Swap by swap: a binder on V-type ATP synthase subunit F

The target is V-type ATP synthase subunit F from Candidatus Bathyarchaeota archaeon: MPGRIVVIADEETCTLFRLAGIGETYSVADPGEARRIVEQLEKGEDYILALVSERIASSMEGFEDLAVNLKMVTLIAFPDRRGAPTKATDTLREIVKRAIGFEVAV
The binder is a 75-residue minibinder, and it starts as: SKFKLKVKKEYEFSVGDISIAIYQVEDGVIILFKLKDKKRVDELKAYAINKFDADPYDFKEGDSYYLEIQFYRDN

This is the structural model for those sequences.
């Protein structure tokens, strides 16, 4: 079954993902419009991973209820703000890098 | 002797030569991009630094190119 990755966020964030090769992006600010996009995606035939900016998701009434009731769309909210770096950034980078190497080799 | 870190791969999706992996951490999300070539890595890295004020980390593993971006919440 073909899968799709979709991004619903502001334009700067959507551009980031487009540069990564993820071309299906929706640049929106209105949580109502974001909800309608998710509902339209749910009606399709493809399994979809939808990355939704946390600013939009937090303003969307009933986000958690929507997320658990979708069958075709998986919603993941992510912070699209540039926050202060976490401690142990180098350690996190090494853990992720090692997990990739381990998984790929097997 | 650092704080205990919890990193869990939450999702992985692949479309053609491109994939992403999403890792939950305490204060945010780490997104790892598997990119098709070094040109794509350099372009994404430059944008992330200049427009997003991020601190991306790129590396090569085998024949694959990766770029990691950490998205953190403000306190």
């Amino acid at each position: 079954m073909p899968g799709r990755i979709v991004v619903i966020a502001d334009e700067e964030t959507c551009t980031l993902f487009r540069l990564a090769g993820i071309g299906e992006t929706y640049s929106v600010a209105d949580p109502g419009e974001a909800r309608r996009i998710v509902e339209q995606l749910e009606k399709g035939e493809d399994y979809i991973l939808a990355l939704v900016s946390e600013r939009i998701a937090s303003s969307m009434e009933g986000f958690e209820d929507l997320a658990v009731n979708l069958k075709m769309v998986t919603l993941i909210a992510f912070p699209d703000r540039r926050g202060a770096p976490t401690k142990a950034t180098d350690t996190l980078r090494e853990i992720v890098k090692r997990a990739i190497g381990f998984e790929v080799a097997v | 002797s650092k704080f205990k870190l919890k990193v869990k791969k939450e999702y992985e999706f692949s479309v053609g030569d491109i994939s992403i992996a999403i890792y939950q951490v305490e204060d945010g999300v780490i997104i790892l991009f598997k990119l098709k070539d070094k040109k794509r890595v350099d372009e994404l890295k430059a944008y992330a630094i200049n427009k997003f004020d991020a601190d991306p980390y790129d590396f090569k593993e085998g024949d694959s190119y990766y770029l990691e971006i950490q998205f953190y919440r403000d306190n």

Every structure and every verdict on binding below is computed, not observed at the bench. Residues are numbered along each chain.

The site on the target combines two helices, one running through E12 to A20 and one through T89 to I100, with strand residues such as I5, L49, I76 and F78 and the loop from P79 to P85. Much of it is greasy: L16, F17, L19 and A20 on the first helix, V96 and I100 on the second, I5 and L49 on the strands. Charged residues, including E12, E54, R82 and R93, lie among these. In the starting design, the binder's F13 covers I5 and L49, its helix residues L44, Y47 and F52 line the first target helix, and its R73 pairs with E54.

Each candidate is a set of swaps made together on the current lead, which changes only when a candidate comes out ahead. The starting design is the first lead.

What happens when the binder takes I20W on strand 2, K51Y on helix 1 and E68D on strand 5?
Prediction: this candidate comes out far behind. I20 lies against the target's I5; W20 instead hydrogen-bonds to the backbone of A20 and sits against G21 and I22. K51's backbone hydrogen bond to R82 is gone, with Y51 only grazing E12, and D68 touches R93 more lightly than E68 did. Binder residues I18 and L35 also lose their contacts with G21 and A20. Tryptophan's extra bulk may disturb the fit here, though the swaps are not separated.

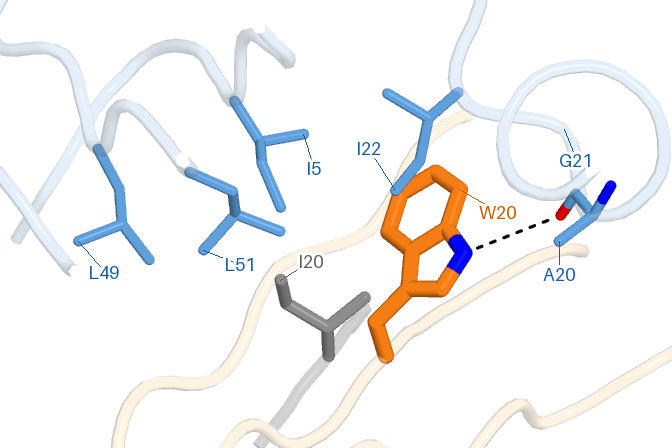
Close-up of I20W, with the old side chain in gray, the new one in orange and target residues, including I5, A20, G21 and I22, in blue. Throughout, dashed lines are the polar contacts of just the one model drawn; the text follows the consensus of the predictions, so the two can differ.

Next, consider K9Y on strand 1, I22K on strand 2, F52L on helix 1 and Y72R on strand 5. Does the set help or hurt?
Prediction: it is strongly damaging. In the current lead, K9 forms a salt bridge with the target's E103, I22 brushes L49, L51 and I76, F52 covers E12, T13, L16 and R82, and Y72 rests on P85 and T86. The model gives no dependable placement for the new complex, so there are no new contacts to compare. One plausible factor is K22, which would bring a charge towards a greasy patch.

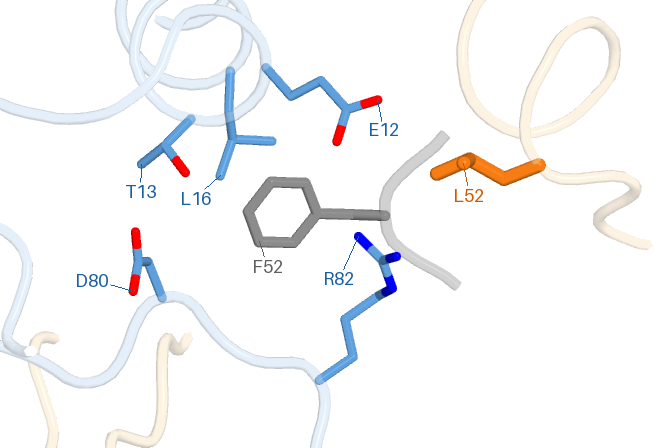
Close-up of F52L, laid onto the earlier design's pose, with the target's E12, T13, L16, D80 and R82.

Suppose the swaps are F33H on strand 3, Y47S and F52R on helix 1, and D55E in the loop that follows. Where does this candidate land?
Prediction: it is a much poorer predicted binder. F33 sits against the target's F17 and A20. Y47 hydrogen-bonds to the backbone of E12 and covers T15, L16 and L19, while F52 lies against E12, T13, L16 and R82. D55 forms a salt bridge with R93. The new complex again has no trustworthy pose. Serine is probably too small to replace what Y47 does, but the other three swaps may share the blame.

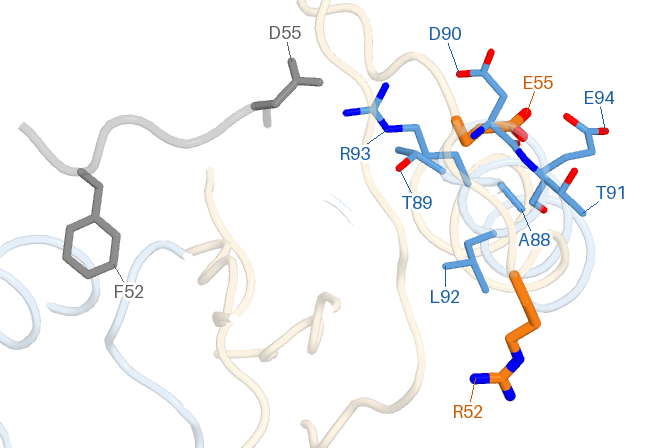
Close-up of F52R and D55E, laid onto the earlier design's pose, with target residues including T91, R93 and E94.

Can the current lead take Y11W on strand 1 together with F52L and D53G at the end of helix 1?
Prediction: yes, it comes out ahead, and all three swaps are carried forward. W11 keeps Y11's contacts with the target's L49 and I76 but drops T74. L52 stays on E12 and L16 while letting go of T13 and R82, and G53 has only a slight touch on G83. Elsewhere, F13 trades L49 for P2, and I18 and L32 lose contacts. The listed contacts shrink overall, so they do not explain the gain.

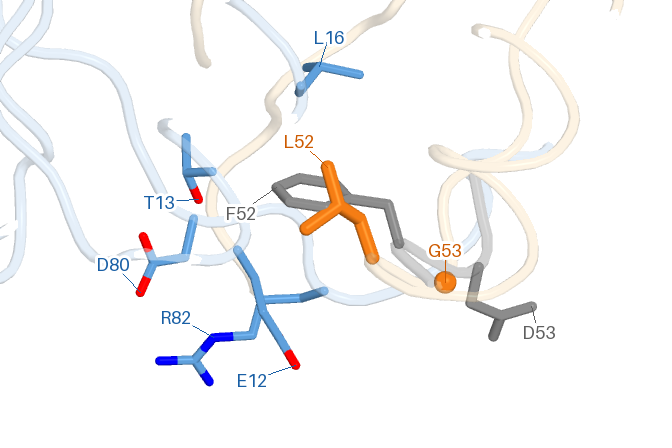
Close-up of F52L and D53G, with the target's E12, T13, L16, D80 and R82.

Three greasy residues now change to other greasy ones: I30A and I31L on strand 3, and L44I on helix 1. How much does that matter?
Prediction: a great deal, since binding is predicted to diminish sharply. Yet the contacts hardly move. Residue 30 has no steady target contact before or after, L31 stays on the target's F17 as I31 did, and I44 keeps L19 and A20 while losing L16. I22 also loses I76. Alanine's smaller greasy surface at position 30 may weaken the binder's own packing, but the contacts cannot confirm it.

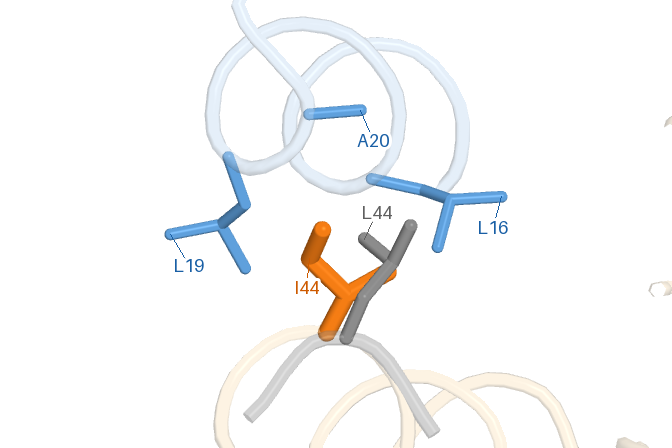
Close-up of L44I, with the target's L16, L19 and A20.

What should we expect from L5I in the first loop, L32P on strand 3, L52N on helix 1 and F59W on strand 4?
Prediction: a candidate far behind the current lead. L5 rests on the target's I95 and L52 on E12 and L16, while L32 and F59 have no steady target contact. The altered binder has no reliable predicted pose. Proline fits poorly within a strand, so L32P may upset the fold itself, and L52N also puts a polar group where a greasy one met L16. Which swap does the harm remains open.

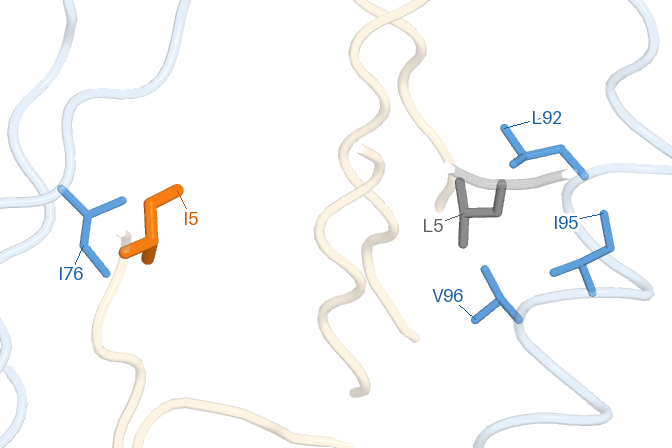
Close-up of L5I, laid onto the earlier design's pose, with the target's I76, L92, I95 and V96.

Now try F13R on strand 1, L44V on helix 1, and A54L and R73Y in two loops. Does the set gain or lose?
Prediction: it is a better predicted binder, and the four swaps become part of the current lead. F13 touches the target's P2, G3, R4 and I5; R13 reaches M1, I5 and L49. V44 keeps L19 and A20 but loses L16, and L54 lightly meets L16 and R81. Y73 gives up R73's salt bridge with E54 yet still lies against E54 and P79. Binder residues V15 and I18 gain contacts with I5, G21 and I22. This added greasy contact may offset the lost charge pair.

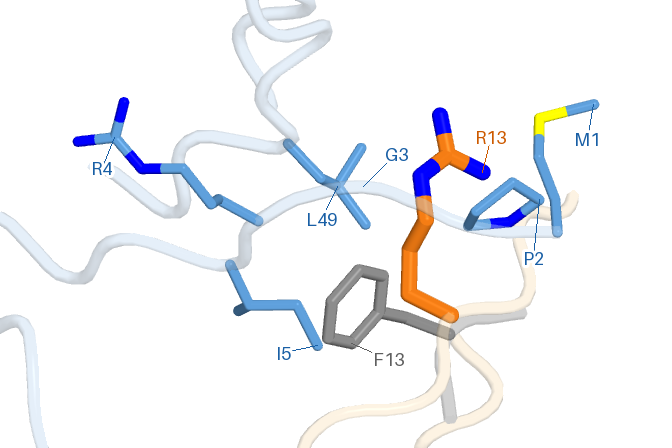
Close-up of F13R, with target residues including M1, P2, G3, R4, I5 and L49.

With arginine now at position 13, what do E12N and R13F on strand 1, L35Y on strand 3 and Y72L on strand 5 do?
Prediction: they are advantageous together, and all four are kept. F13 covers the target's G3, R4, I5 and L49. Y35 stays on A20, as L35 did, and adds a hydrogen bond to its backbone. N12 loses a faint touch on M1, while L72 swaps firm contact with P85 and A88 for light contact across several loop residues. I20, I22 and F33 gain greasy contacts, though W11, V15 and I18 each lose one. A phenyl ring plausibly suits I5 and L49 better than a charge, but the gain belongs to the set.

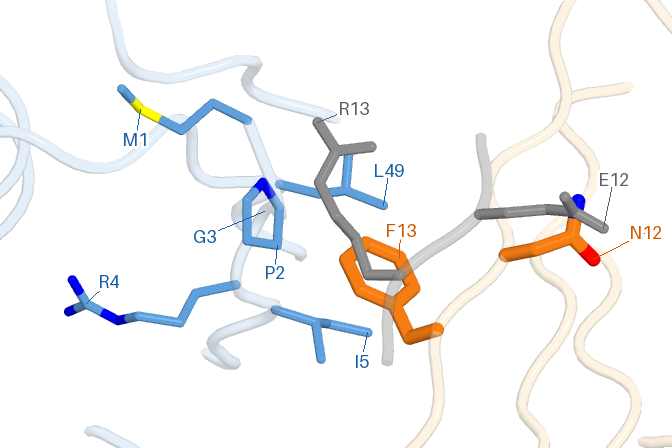
Close-up of R13F and E12N, with target residues including M1, G3, R4, I5 and L49.

K2P near the start of the chain, Q24K on strand 2 and D74N near its end all involve residues with little or no target contact. Are they harmless?
Prediction: no, the candidate comes out far behind. Q24 only brushes the target's I76, and D74 only brushes R82 and G83; both light touches vanish, and residue 2 meets nothing either way. Still, the whole binder shifts on the target, and I30, L32 and I69 lose L92, V96 and L16. Losing those greasy contacts fits a weaker prediction, but nothing shows which swap moves the binder.

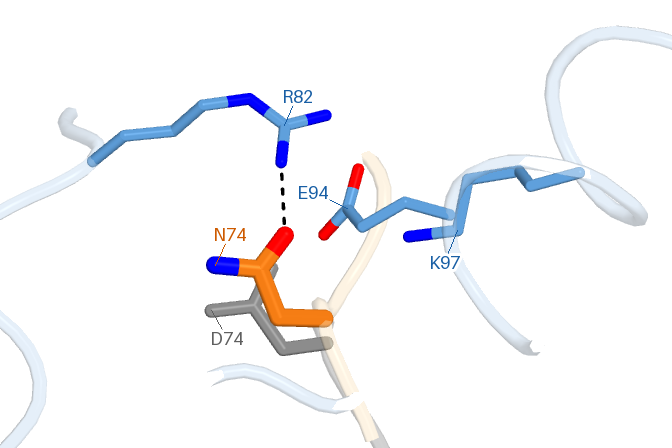
Close-up of D74N, the old binder laid onto the new pose, with the target's R82, E94 and K97.

How does the current lead respond to L5K, D55L and D74N, all in loops?
Prediction: the set is tolerated, coming out about level, so the lead stays as it is. L5's contact with the target's E94 disappears, and K5 finds no steady partner. L55 gains P85, where D55 had nothing, and N74 still has only light loop contacts. F59, E68 and L72 pick up I100, V96 and L92, while F71 loses L16. These gains and losses may roughly cancel.

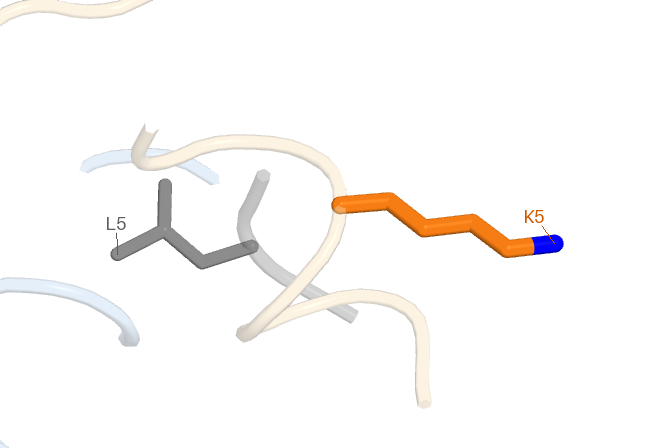
Close-up of L5K, the old binder laid onto the new pose, with no target residue close enough to be drawn.

Can a large aromatic at position 72 improve the edge of the site? The candidate has L72W and F71L on strand 5, I22M on strand 2 and L5H in the first loop.
Prediction: this set is a far poorer predicted binder. W72 does gain firm contact with the target's G83 and a hydrogen bond to the backbone of A84. But L71 keeps only F78 and P79, losing F71's hold on L16 and F17. M22 trades I5 and L49 for L51 and I76, H5 merely grazes I95, and Y73 loses its hydrogen bond to E54. Leucine's smaller, non-aromatic side chain may cover too little at position 71.

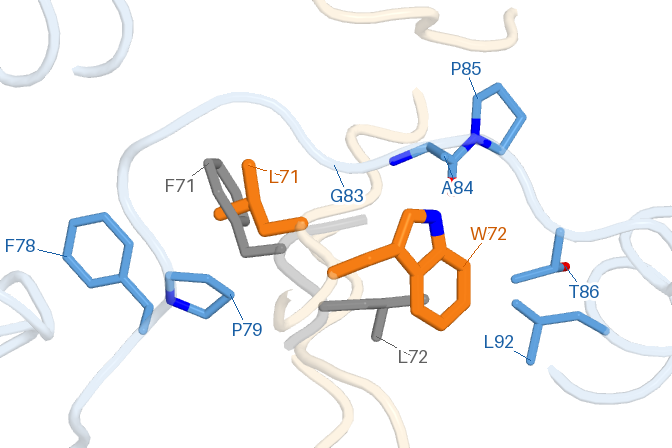
Close-up of L72W and F71L, with target residues including F78, P79, G83 and A84.

What follows from L5Y in the first loop, V15E on strand 1, I22V on strand 2 and Q70N on strand 5?
Prediction: a large loss of binding. Y5 leaves the target's E94 and just touches F102 and E103. V22 keeps L49 but not I5, and N70 loses Q70's light contacts. The binder shifts, and I30, L32 and I69 come off L92, V96 and L16, while small gains appear at Q24 and D74. E15 lies near I5 and I22, where a charge is likely unwelcome, though its contacts there are slight.

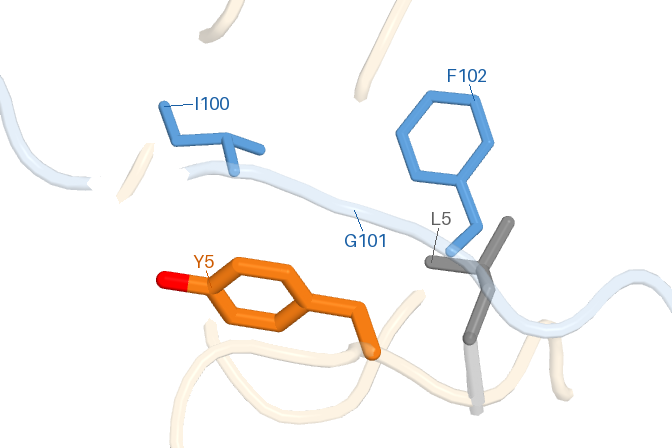
Close-up of L5Y, the old binder laid onto the new pose, with the target's I100, G101 and F102.

Would L5F and V7W in the first loop, L52I on helix 1 and D55N in the loop after it keep the interface intact?
Prediction: the set is severely damaging. L5 sits on the target's E94, V7 brushes I95, and L52 covers E12, T13 and L16; D55 has no steady contact. No credible pose emerges for the new binder. Isoleucine is as greasy as leucine, so polarity cannot be the problem at position 52. Tryptophan's size at position 7 is one possible cause, but the old contacts do not settle it.

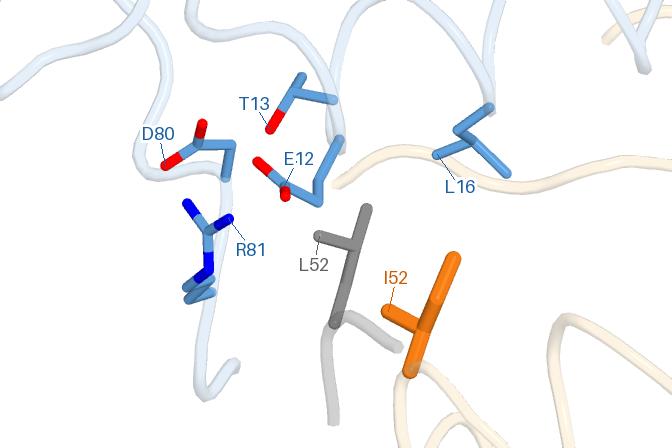
Close-up of L52I, laid onto the earlier design's pose, with the target's E12, T13, L16, D80 and R81.

Now the swaps are all at polar positions: Q24K on strand 2, with E68Q and Q70N on strand 5. Does the prediction move?
Prediction: hardly, as the candidate comes out about even, and the current lead is retained. K24 loses a slight touch on the target's I76. Q68 rests on V96 where E68 rested on L92, and N70 exchanges several faint contacts for one with L92. The negative charge at position 68 seems dispensable in this setting, perhaps because it has no charged partner there.

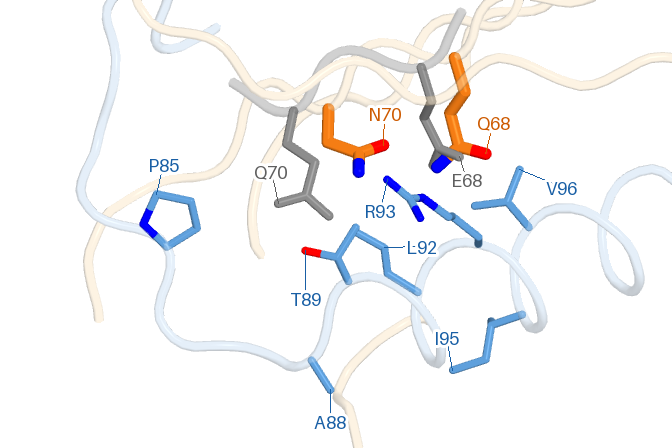
Close-up of Q70N and E68Q, with target residues including A88, T89, L92 and V96.

What is the hydroxyl of Y47 worth? Y47F and R40M on helix 1 come with S1N at the chain's start and Q70F on strand 5.
Prediction: the candidate is a plainly poorer predicted binder. F47 still covers the target's T15, L16 and L19 but loses the hydrogen bond to the backbone of E12. M40 likewise loses R40's hydrogen bond to the backbone of L19. F70 has no steady contact, and N1 only grazes T91. L32, I69 and F71 lose greasy contacts, against small gains at F33 and Y73. Two lost hydrogen bonds offer a reasonable explanation, with their separate shares unknown.

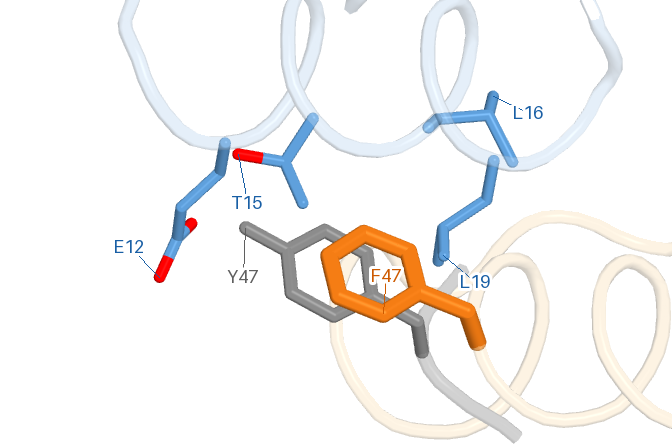
Close-up of Y47F, with the target's E12, T15, L16 and L19.

A similar question arises at position 73, with Y73F in the last loop joined by L5Q in the first and I18L on strand 2. Is the ring enough?
Prediction: the set falls plainly behind. F73 keeps the target's E54 and P79 and adds F78, but loses the hydrogen bond to E54. L18 gains firmer contact with G21, while Q5 lets go of E94. The binder also shifts, and L32 comes off V96. Phenylalanine cannot replace tyrosine's polar hydroxyl, which may account for part of the drop.

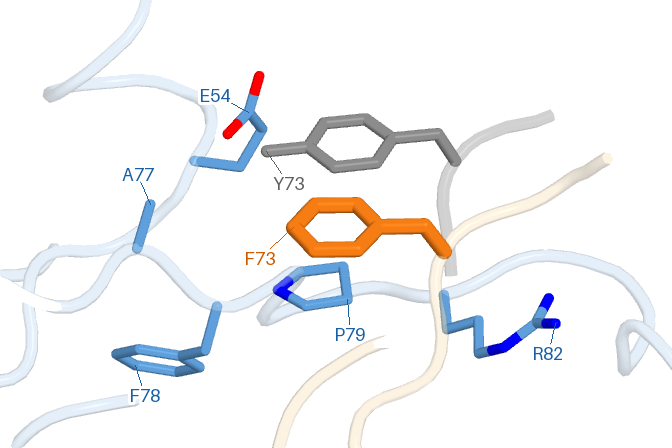
Close-up of Y73F, with target residues including E54, F78 and P79.

Finally, F13S on strand 1, I30A on strand 3, and Y47W and L52N on helix 1 alter four residues that all touch the target. What is the result?
Prediction: binding is expected to drop sharply. F13 covers the target's G3, R4, I5 and L49, I30 sits on L92, Y47 holds E12, T15, L16 and L19, and L52 lies against E12, T13 and L16. The new binder has no convincing pose. Three of the swaps shrink or remove greasy surface, a likely contributor, but the set cannot be divided.

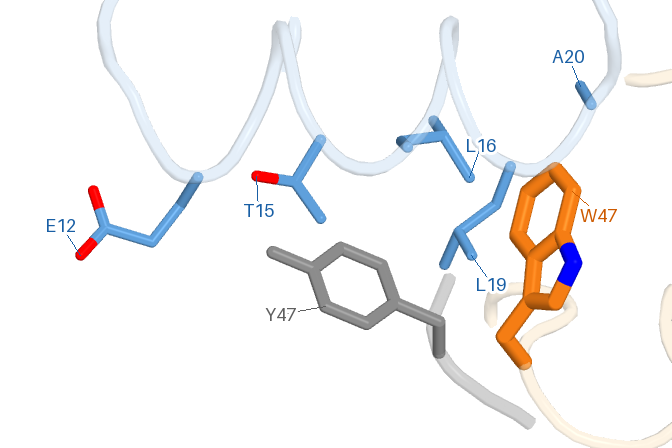
Close-up of Y47W, laid onto the earlier design's pose, with the target's E12, T15, L16, L19 and A20.

The overall best is therefore the candidate that brought in N12, F13, Y35 and L72, on top of W11, V44, L52, G53, L54 and Y73. It ranks far ahead of the starting design in the predictions; whether it binds in reality is unknown. Its sequence is: SKFKLKVKKEWNFSVGDISIAIYQVEDGVIILFKYKDKKRVDEVKAYAINKLGLDPYDFKEGDSYYLEIQFLYDN

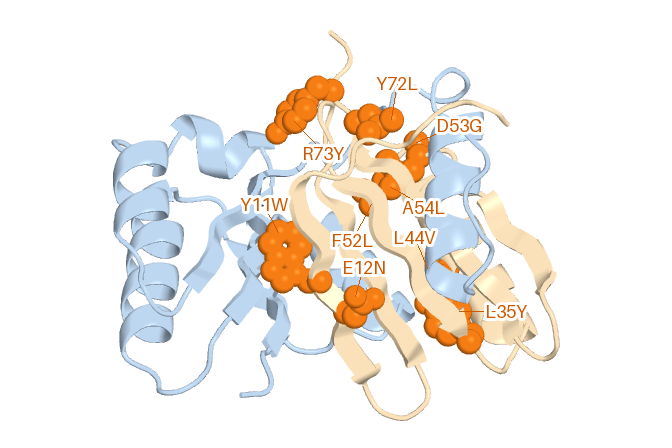
The whole final complex, with the target in pale blue, the binder in pale orange and the side chains that differ from the start as orange spheres.

What does this target want from a binder? The predictions favor a greasy surface with a few well-placed hydrogen bonds. Along the first target helix, L52 and V44 supply greasy contact, while Y47 combines an aromatic ring with a hydrogen bond to the backbone of E12. Every set that altered Y47 lost, as did those putting arginine, asparagine or isoleucine at 52. R40 and Y35 add hydrogen bonds to the backbones of L19 and A20.

Over the target's strands, F13 and W11 offer aromatic cover for I5, L49 and I76, with I22 beside them. Arginine at 13 did appear in a winning set, so a ring there is favored, not proven essential. Towards the second helix, I30 and L32 meet L92 and V96, and both sets with alanine at 30 fell far behind. At the far edge, F71 covers L16, F17, F78 and P79, and Y73 pairs a ring with a hydrogen bond to E54.

The predictions advise against charge in the greasy centre, proline within a strand, and trimming the large side chains that meet the target. Position 5 is less clear: most sets that changed it lost, but lysine came out level. Q24K, Q70N and D74N each appear in both a level set and a losing one, so none can be called harmful by itself. Because the swaps always came in groups, these are leanings to test one at a time.